# Shaping a minibinder for itaconyl-CoA hydratase

The target is itaconyl-CoA hydratase, a bacterial enzyme of itaconate breakdown. The binding site consists mostly of loops, with exposed hydrophobic side chains among charged ones.

Target sequence: MNENTPSAEDRPFWYWEDFRDGEVHEFGATAVKADDIVRYASQFDPQPFHVDAAAAERSVFGGLVASGWHTAALAMRMMCDAYLLRSSSMGSPGVEQLKWLRPVRPGDTLRVRMTVIESRELKSKPGVGLVKSRHEVLNQHGEVVMQVDAFGMFGRRP

Starting design, a helical minibinder of 91 residues: QPTREDFIELAREALDAGDEEIAKAFIRTLVEGGYYRAAGPAAEENPSAALGEEIERKMRRDLAKVDEMSKEEALEFLDELEEKFREEARR

Co-folded model of the target and the binder:
């Protein structure tokens, strides 16, 4: 595991005001391993090309590939490590769009590039900000393997 | 199990619907899968090493071309892939 997140004493605590329109943040580093692909998919997405290397080799994928949902879970963990666990997060009302653009394979290393699309306080609920962001998951070649546009709710700075 | 022919048809349908980004995702899978199938079983921890450095560079060049294809170029490429797969099936 690559530790790009500063120690707890050095990390800022994020309120909705701290997410500024147009800012780009890059973080995380996660190695994808075959055993983890199979373990995740066996529980949550046990299609043959995610759990059976021989079947995967015969498939259109040509070899074992991670479930797209596994990639999304890894992205969520990197977000937690980078900012969510030291934030006024109040959860999310939803995902606007989620796309899986390239296969993820054993040996890939993933990171996240986050772009703040819009950050504003809700008129209907003072003290709560709505942050629309794009998270792009990148592999070791700088290629985007997954893109998610989603909303997060964060408290106001006290 | 999804087949190569399924992905060709899915890519064509996506292009017809104007969903170019989705079509290219199918095309990239077809290209990568072909390289990895030809290489045989990969080491679990590093599939790039299973291809070898020269073949991986060629694959990455091909993928970059896919990323830049117009709709017409992508449709033409799919026709070429389909013919290639038919020739492979005849052997």
């Amino acid at each position: 595991m690559n530790e790009n997140t500063p120690s707890a004493e050095d990390r800022p605590f994020w309120y909705w005001e701290d997410f500024r329109d147009g800012e780009v943040h890059e973080f995380g580093a996660t190695a994808v391993k075959a055993d983890d692909i199979v373990r995740y998919a066996s529980q949550f997405d046990p299609q043959p090309f995610h759990v059976d290397a021989a079947a995967a080799e015969r498939s259109v994928f040509g070899g074992l590939v991670a479930s797209g949902w596994h990639t999304a879970a890894l992205a969520m963990r990197m977000m937690c490590d980078a900012y969510l666990l030291r934030s006024s997060s109040m959860g999310s009302p939803g995902v606007e769009q989620l796309k899986w653009l390239r296969p993820v394979r054993p040996g890939d290393t993933l990171r996240v590039r986050m772009t703040v699309i819009e950050s504003r306080e809700l008129k209907s609920k003072p003290g709560v900000g709505l942050v629309k962001s794009r998270h792009e998951v990148l592999n070791q070649h700088g290629e985007v393997v997954m893109q998610v546009d989603a909303f997060g709710m964060f408290g106001r700075r006290p | 199990q999804p087949t190569r022919e399924d992905f060709i048809e899915l890519a064509r349908e996506a292009l017809d619907a104007g969903d170019e980004e989705i079509a290219k995702a199918f095309i990239r899978t077809l290209v990568e899968g072909g390289y990895y199938r030809a290489a045989g079983p990969a080491a679990e921890e590093n599939p790039s090493a299973a291809l070898g450095e020269e073949i991986e560079r060629k694959m990455r060049r091909d993928l970059a071309k896919v990323d830049e294809m117009s709709k017409e170029e992508a449709l033409e490429f799919l026709d070429e892939l389909e013919e290639k797969f038919r020739e492979e099936a005849r052997r």

Structures and outcomes here are computed rather than measured, with each substitution's effect inferred from a model's assessment of the interface. Every trial modifies the baseline, meaning the best design so far.

## The N-terminus and helix 2

Trial 1, Q1M, is predicted to improve binding. The binder's N-terminal glutamine hydrogen-bonds to the backbone of target A55, whereas methionine lies against target P48, A55 and S59. A flexible nonpolar chain plausibly suits this patch better. Binder P2 also gains a backbone hydrogen bond with target V60, and Q1M joins the baseline.

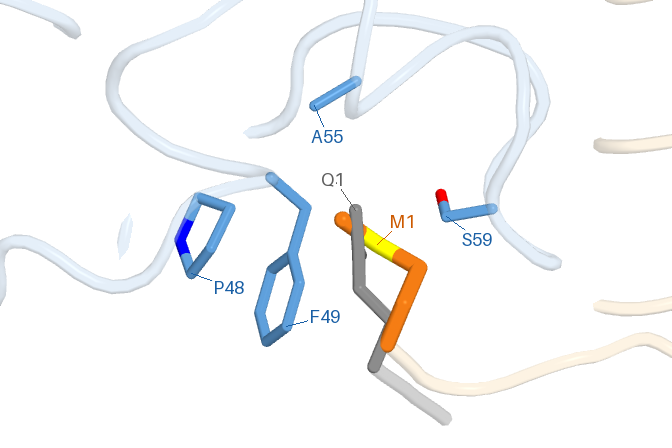
Q1M, with the old side chain gray, the new one orange, and target P48, F49, A55 and S59 blue. Throughout, dashed lines are the polar contacts of just the one model drawn; a bond that most other predictions lack is treated as absent in the text.

Trial 2 combines R28Q, E32Q and G40H, and is expected to give a much weaker binder. In helix 2, R28 hydrogen-bonds to the backbone of target L101 and E32 forms a salt bridge with target R105, while the binder's G40 is peripheral. The variant cannot be placed reliably. Losing those polar links may be why, but no substitution is isolated.

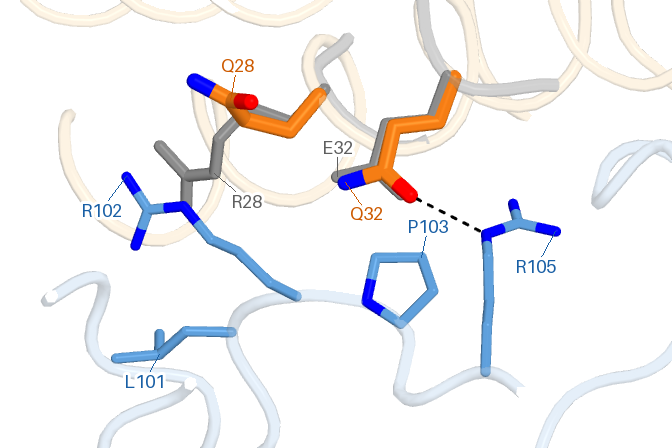
E32Q and R28Q with target L101, R102, P103 and R105.

In trial 3, F7Y, E32D and Y36V are predicted to strengthen binding greatly. Binder position 7 still touches target V60, and position 36 still touches target R105. The shorter aspartate keeps the R105 salt bridge and adds contact with target P103, while binder N46 reaches target G107. Smaller side chains may let helix 2 settle more snugly. All three substitutions carry forward and share the credit.

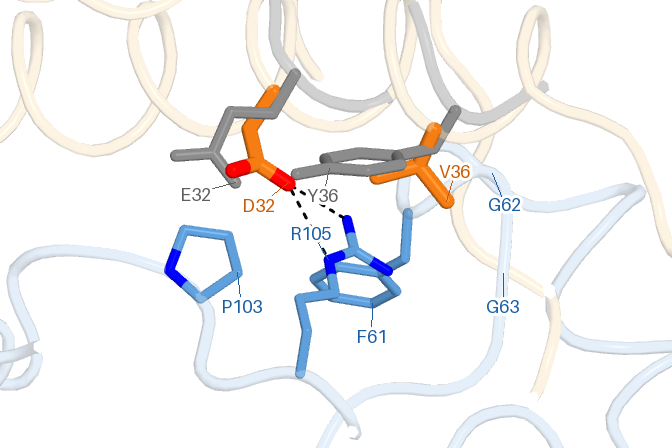
Y36V and E32D with target F61, G62, G63, P103 and R105.

## Helix 2 and the adjoining loop

Trial 4, E44L, is predicted to be neutral. This loop residue trades contact with target A53 for target A34 and L64, and binder E45 gains a backbone hydrogen bond with target G107. Leucine seems a natural match for these nonpolar neighbors, but no net benefit appears, so the baseline stands.

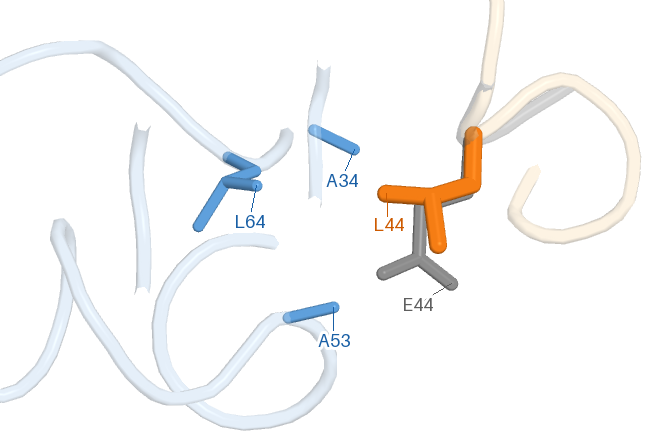
E44L with target A34, A53 and L64.

Trial 5, D32R, is predicted to be strongly deleterious. Aspartate rests on target P103 and pairs with target R105; with arginine, no dependable binding arrangement emerges. The likely cause is that a bulky positive group now faces another positive charge.

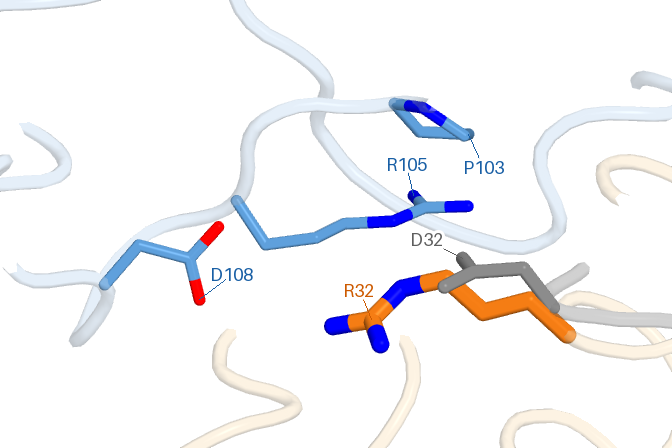
D32R overlaid on the earlier design's pose, with target P103, R105 and D108.

Trial 6 makes V36Y, E45V and D67E, which together are predicted to impair binding severely. Tyrosine still meets target R105, and glutamate preserves helix 4's salt bridge with target R102. Valine removes a negative charge near target D35 but only grazes target P106. Binder T29 and N46 lose target P103 and G107, respectively, perhaps because the restored ring shifts the binder.

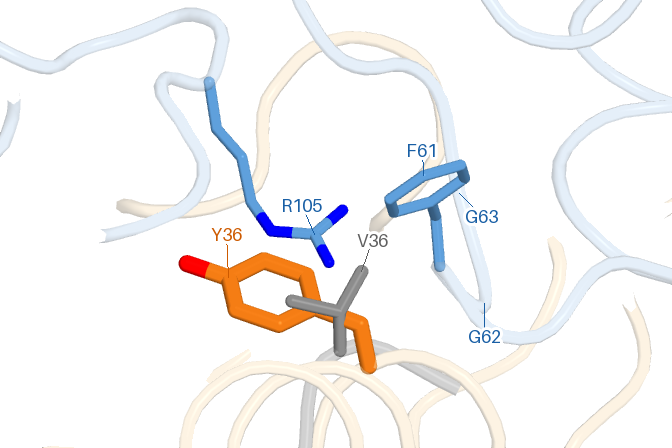
V36Y with target F61, G62, G63 and R105.

With R4V, I22T and E44L, trial 7 is expected to yield a stronger binder. Valine keeps helix 1's contact with target V60, binder position 22 has no steady partner before or after, and leucine again finds target A34 and L64. Binder A25 gains contact with target L101, while binder E56 loses its hydrogen bond to target H141. Since E44L alone appears neutral, the benefit probably involves the other substitutions. All three enter the baseline.

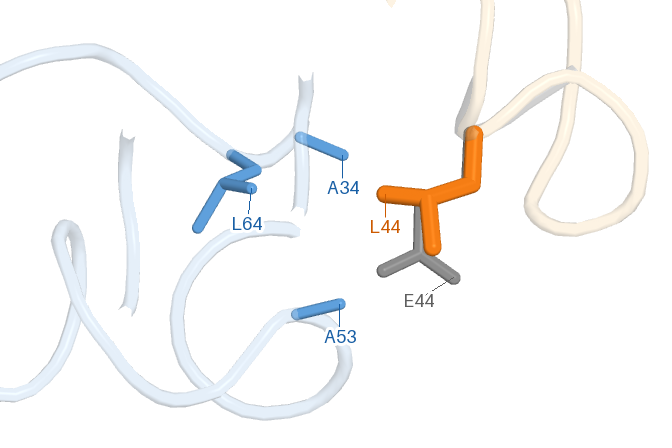
E44L beside target A34, A53 and L64.

## The two ends of helix 2

Trial 8 introduces E21Q, V36F and P41S, and is predicted to weaken binding. Glutamine stays against target K99 and L101 but cannot keep glutamate's salt bridge with K99. Phenylalanine retains target R105 while losing G62, and serine largely gives up proline's contact with target E57. New hydrogen bonds from binder T22 and R37 apparently do not compensate.

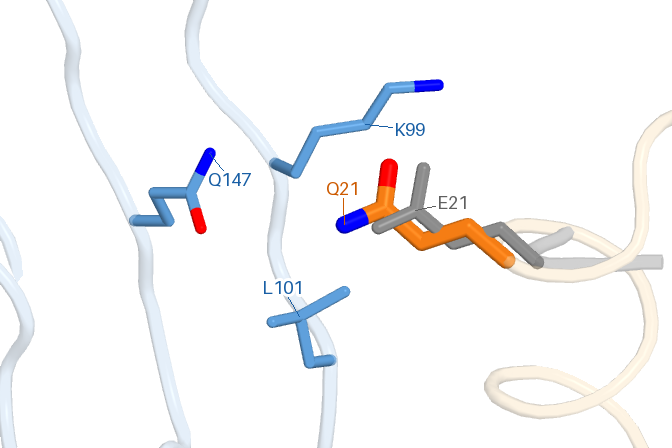
E21Q with target K99, L101 and Q147.

E21L, L30V and R37V, in trial 9, are predicted to be deleterious. Leucine likewise preserves packing but forfeits the salt bridge to target K99, although binder D19 picks one up. Binder V30 scarcely reaches target V60, and binder V37 lacks arginine's hydrogen bond to the backbone of target S59. Any of these losses could contribute.

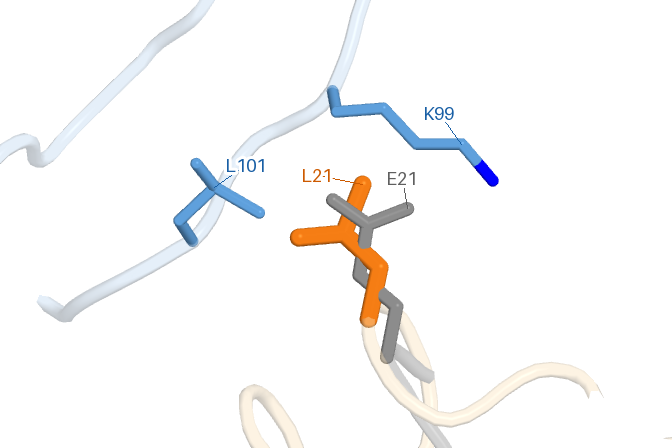
E21L with target K99 and L101.

## Around target V60 and R105

Trial 10, with P2L, Y7F and R28A, is expected to produce a far weaker binder. Replacing proline removes its packing against target F49 and its backbone hydrogen bond with target V60. Phenylalanine maintains the ring's V60 contact, but alanine cannot supply arginine's hydrogen bond to target L101. Binder M1, V4 and T29 also lose contacts, suggesting a wider loosening.

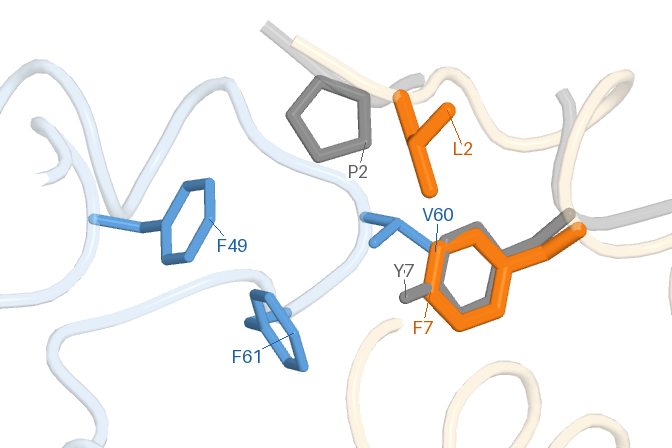
P2L and Y7F with target F49, V60 and F61.

In trial 11, P2I, T29M and V36T are predicted to weaken binding sharply. Isoleucine also fails to reproduce proline's contacts, and binder M1 leaves target P48, A55 and S59. Proline's rigid ring may therefore hold the N-terminus in place. Binder M29 keeps target F61 and P103 but loses V60, and a new hydrogen bond from binder T36 to target R105 does not rescue the combination.

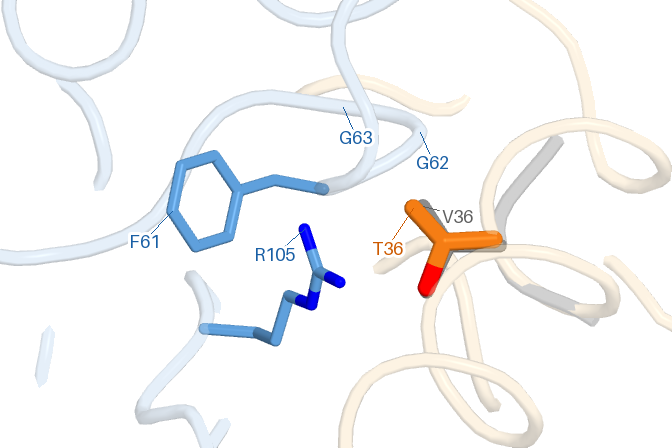
V36T with target F61, G62, G63 and R105.

Trial 12 brings D32T, E45R and N46D, and is predicted to impair binding greatly. Threonine reduces the salt bridge with target R105 to a hydrogen bond and loses target P103. Arginine gains a salt bridge with target D35, but binder D46 only brushes target G107, and binder L44 leaves target A34. The result fits a preference for an acid at position 32 without isolating it.

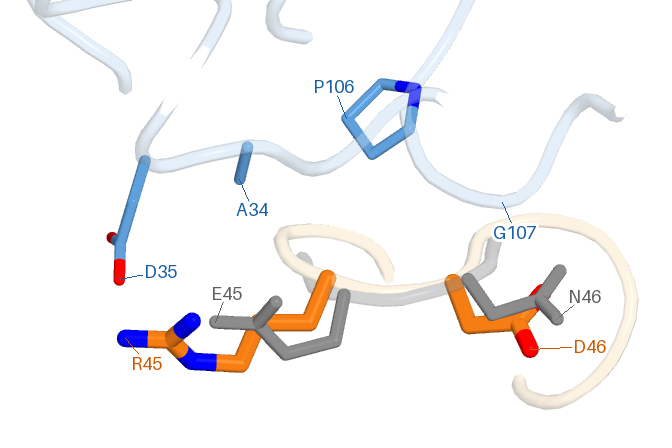
E45R and N46D with target A34, D35, P106 and G107.

For trial 13, M1G, G33A and P41S are predicted to be highly deleterious. Glycine has no side chain to cover methionine's patch, and binder P2 loses target F49 and its hydrogen bond to target V60. Alanine adds contact with target F61, while serine again slips from target E57. An unanchored N-terminus is a plausible explanation, though crowding by alanine cannot be excluded.

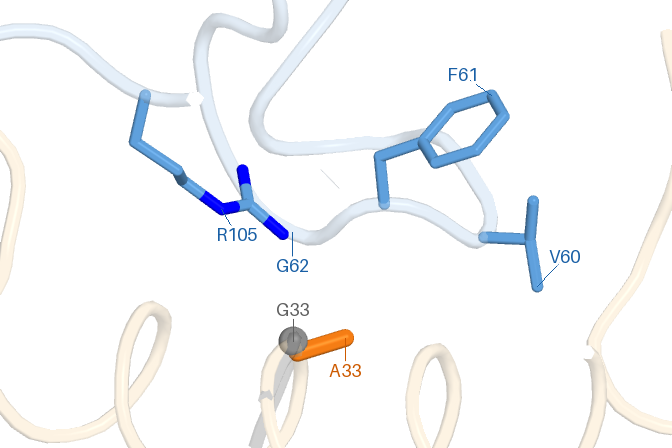
G33A with target V60, F61, G62 and R105.

Trial 14, L30D, is expected to give a much weaker binder. Leucine sits against target V60, and the aspartate variant has no trustworthy placement. Burying a charge beside valine is probably costly, and it may also disturb the binder's own fold.

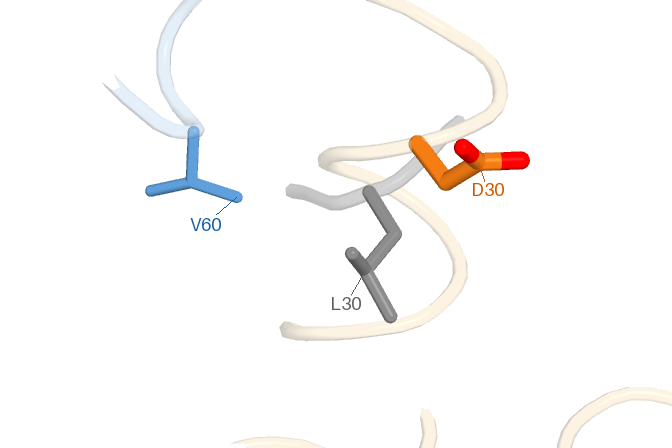
L30D overlaid on the earlier design's pose, with target V60.

## Alongside target R105 to G107

Trial 15, E45A, is predicted to impair binding. Both side chains merely skim target P106 and G107, so direct contacts explain little. Neighboring binder L44 loses target A34, which hints at an indirect effect on the loop.

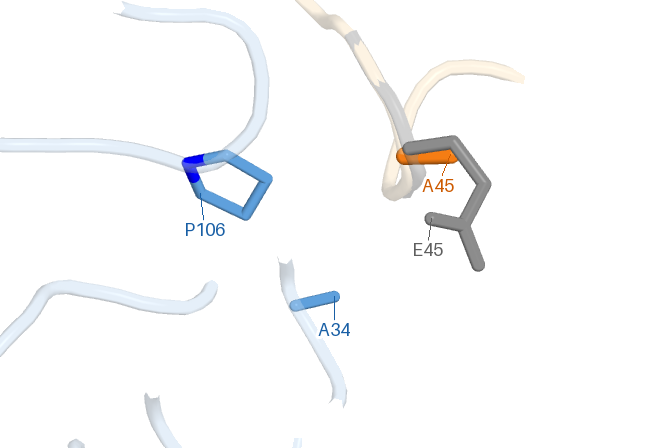
E45A with target A34 and P106.

In trial 16, V36R is predicted to weaken binding. Arginine retains valine's contacts with target G62 and R105 but brings a positive charge close to the latter. Despite some gains elsewhere, binder V4 and L30 lose target V60, and binder T29 loses target P103. Both repulsion and bulk may be responsible.

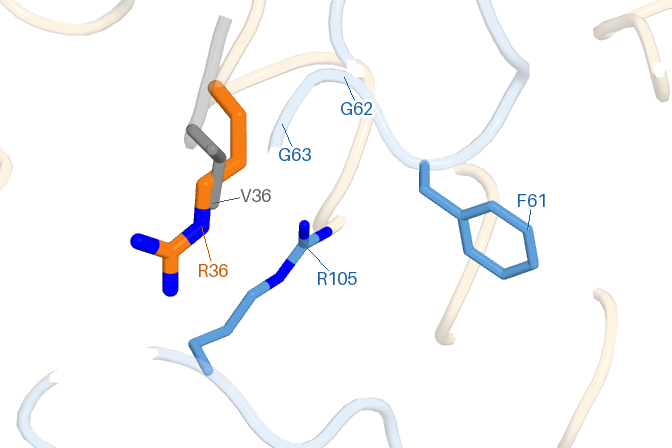
V36R with target F61, G62, G63 and R105.

## The whole interface

The best design is the baseline from trial 7, carrying Q1M, R4V, F7Y, I22T, E32D, Y36V and E44L. Its interface is modelled confidently, and it is expected to be a much stronger binder than the starting design.

Final sequence: MPTVEDYIELAREALDAGDEETAKAFIRTLVDGGYVRAAGPAALENPSAALGEEIERKMRRDLAKVDEMSKEEALEFLDELEEKFREEARR

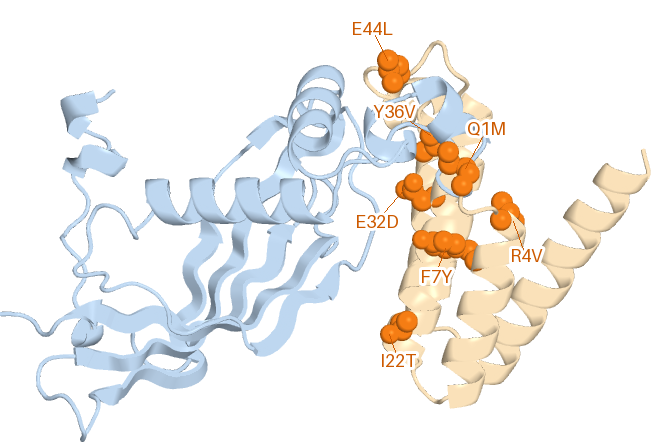
The final complex, with the target pale blue, the binder pale orange, and side chains that differ from the start as orange spheres.

The predictions favor nonpolar coverage of target P48, F49 and V60. In the binder, that means methionine at position 1, probably proline at 2, and leucine at 30, supported by V4, Y7 and T29. Opposite target R105, they favor an acid at 32 and a compact valine at 36.

With less certainty, because the evidence comes from combined substitutions, they favor keeping binder E21 paired with target K99, binder R28 and R37 bonded to the target's backbone, and the loop carrying binder P41 and N46 close to the surface.

They argue against arginine at 32 or 36, aspartate at 30, alanine at 45, and probably aromatic rings at 36. An extra hydrogen bond or salt bridge is not enough to earn a better prediction in designs that give up these central contacts.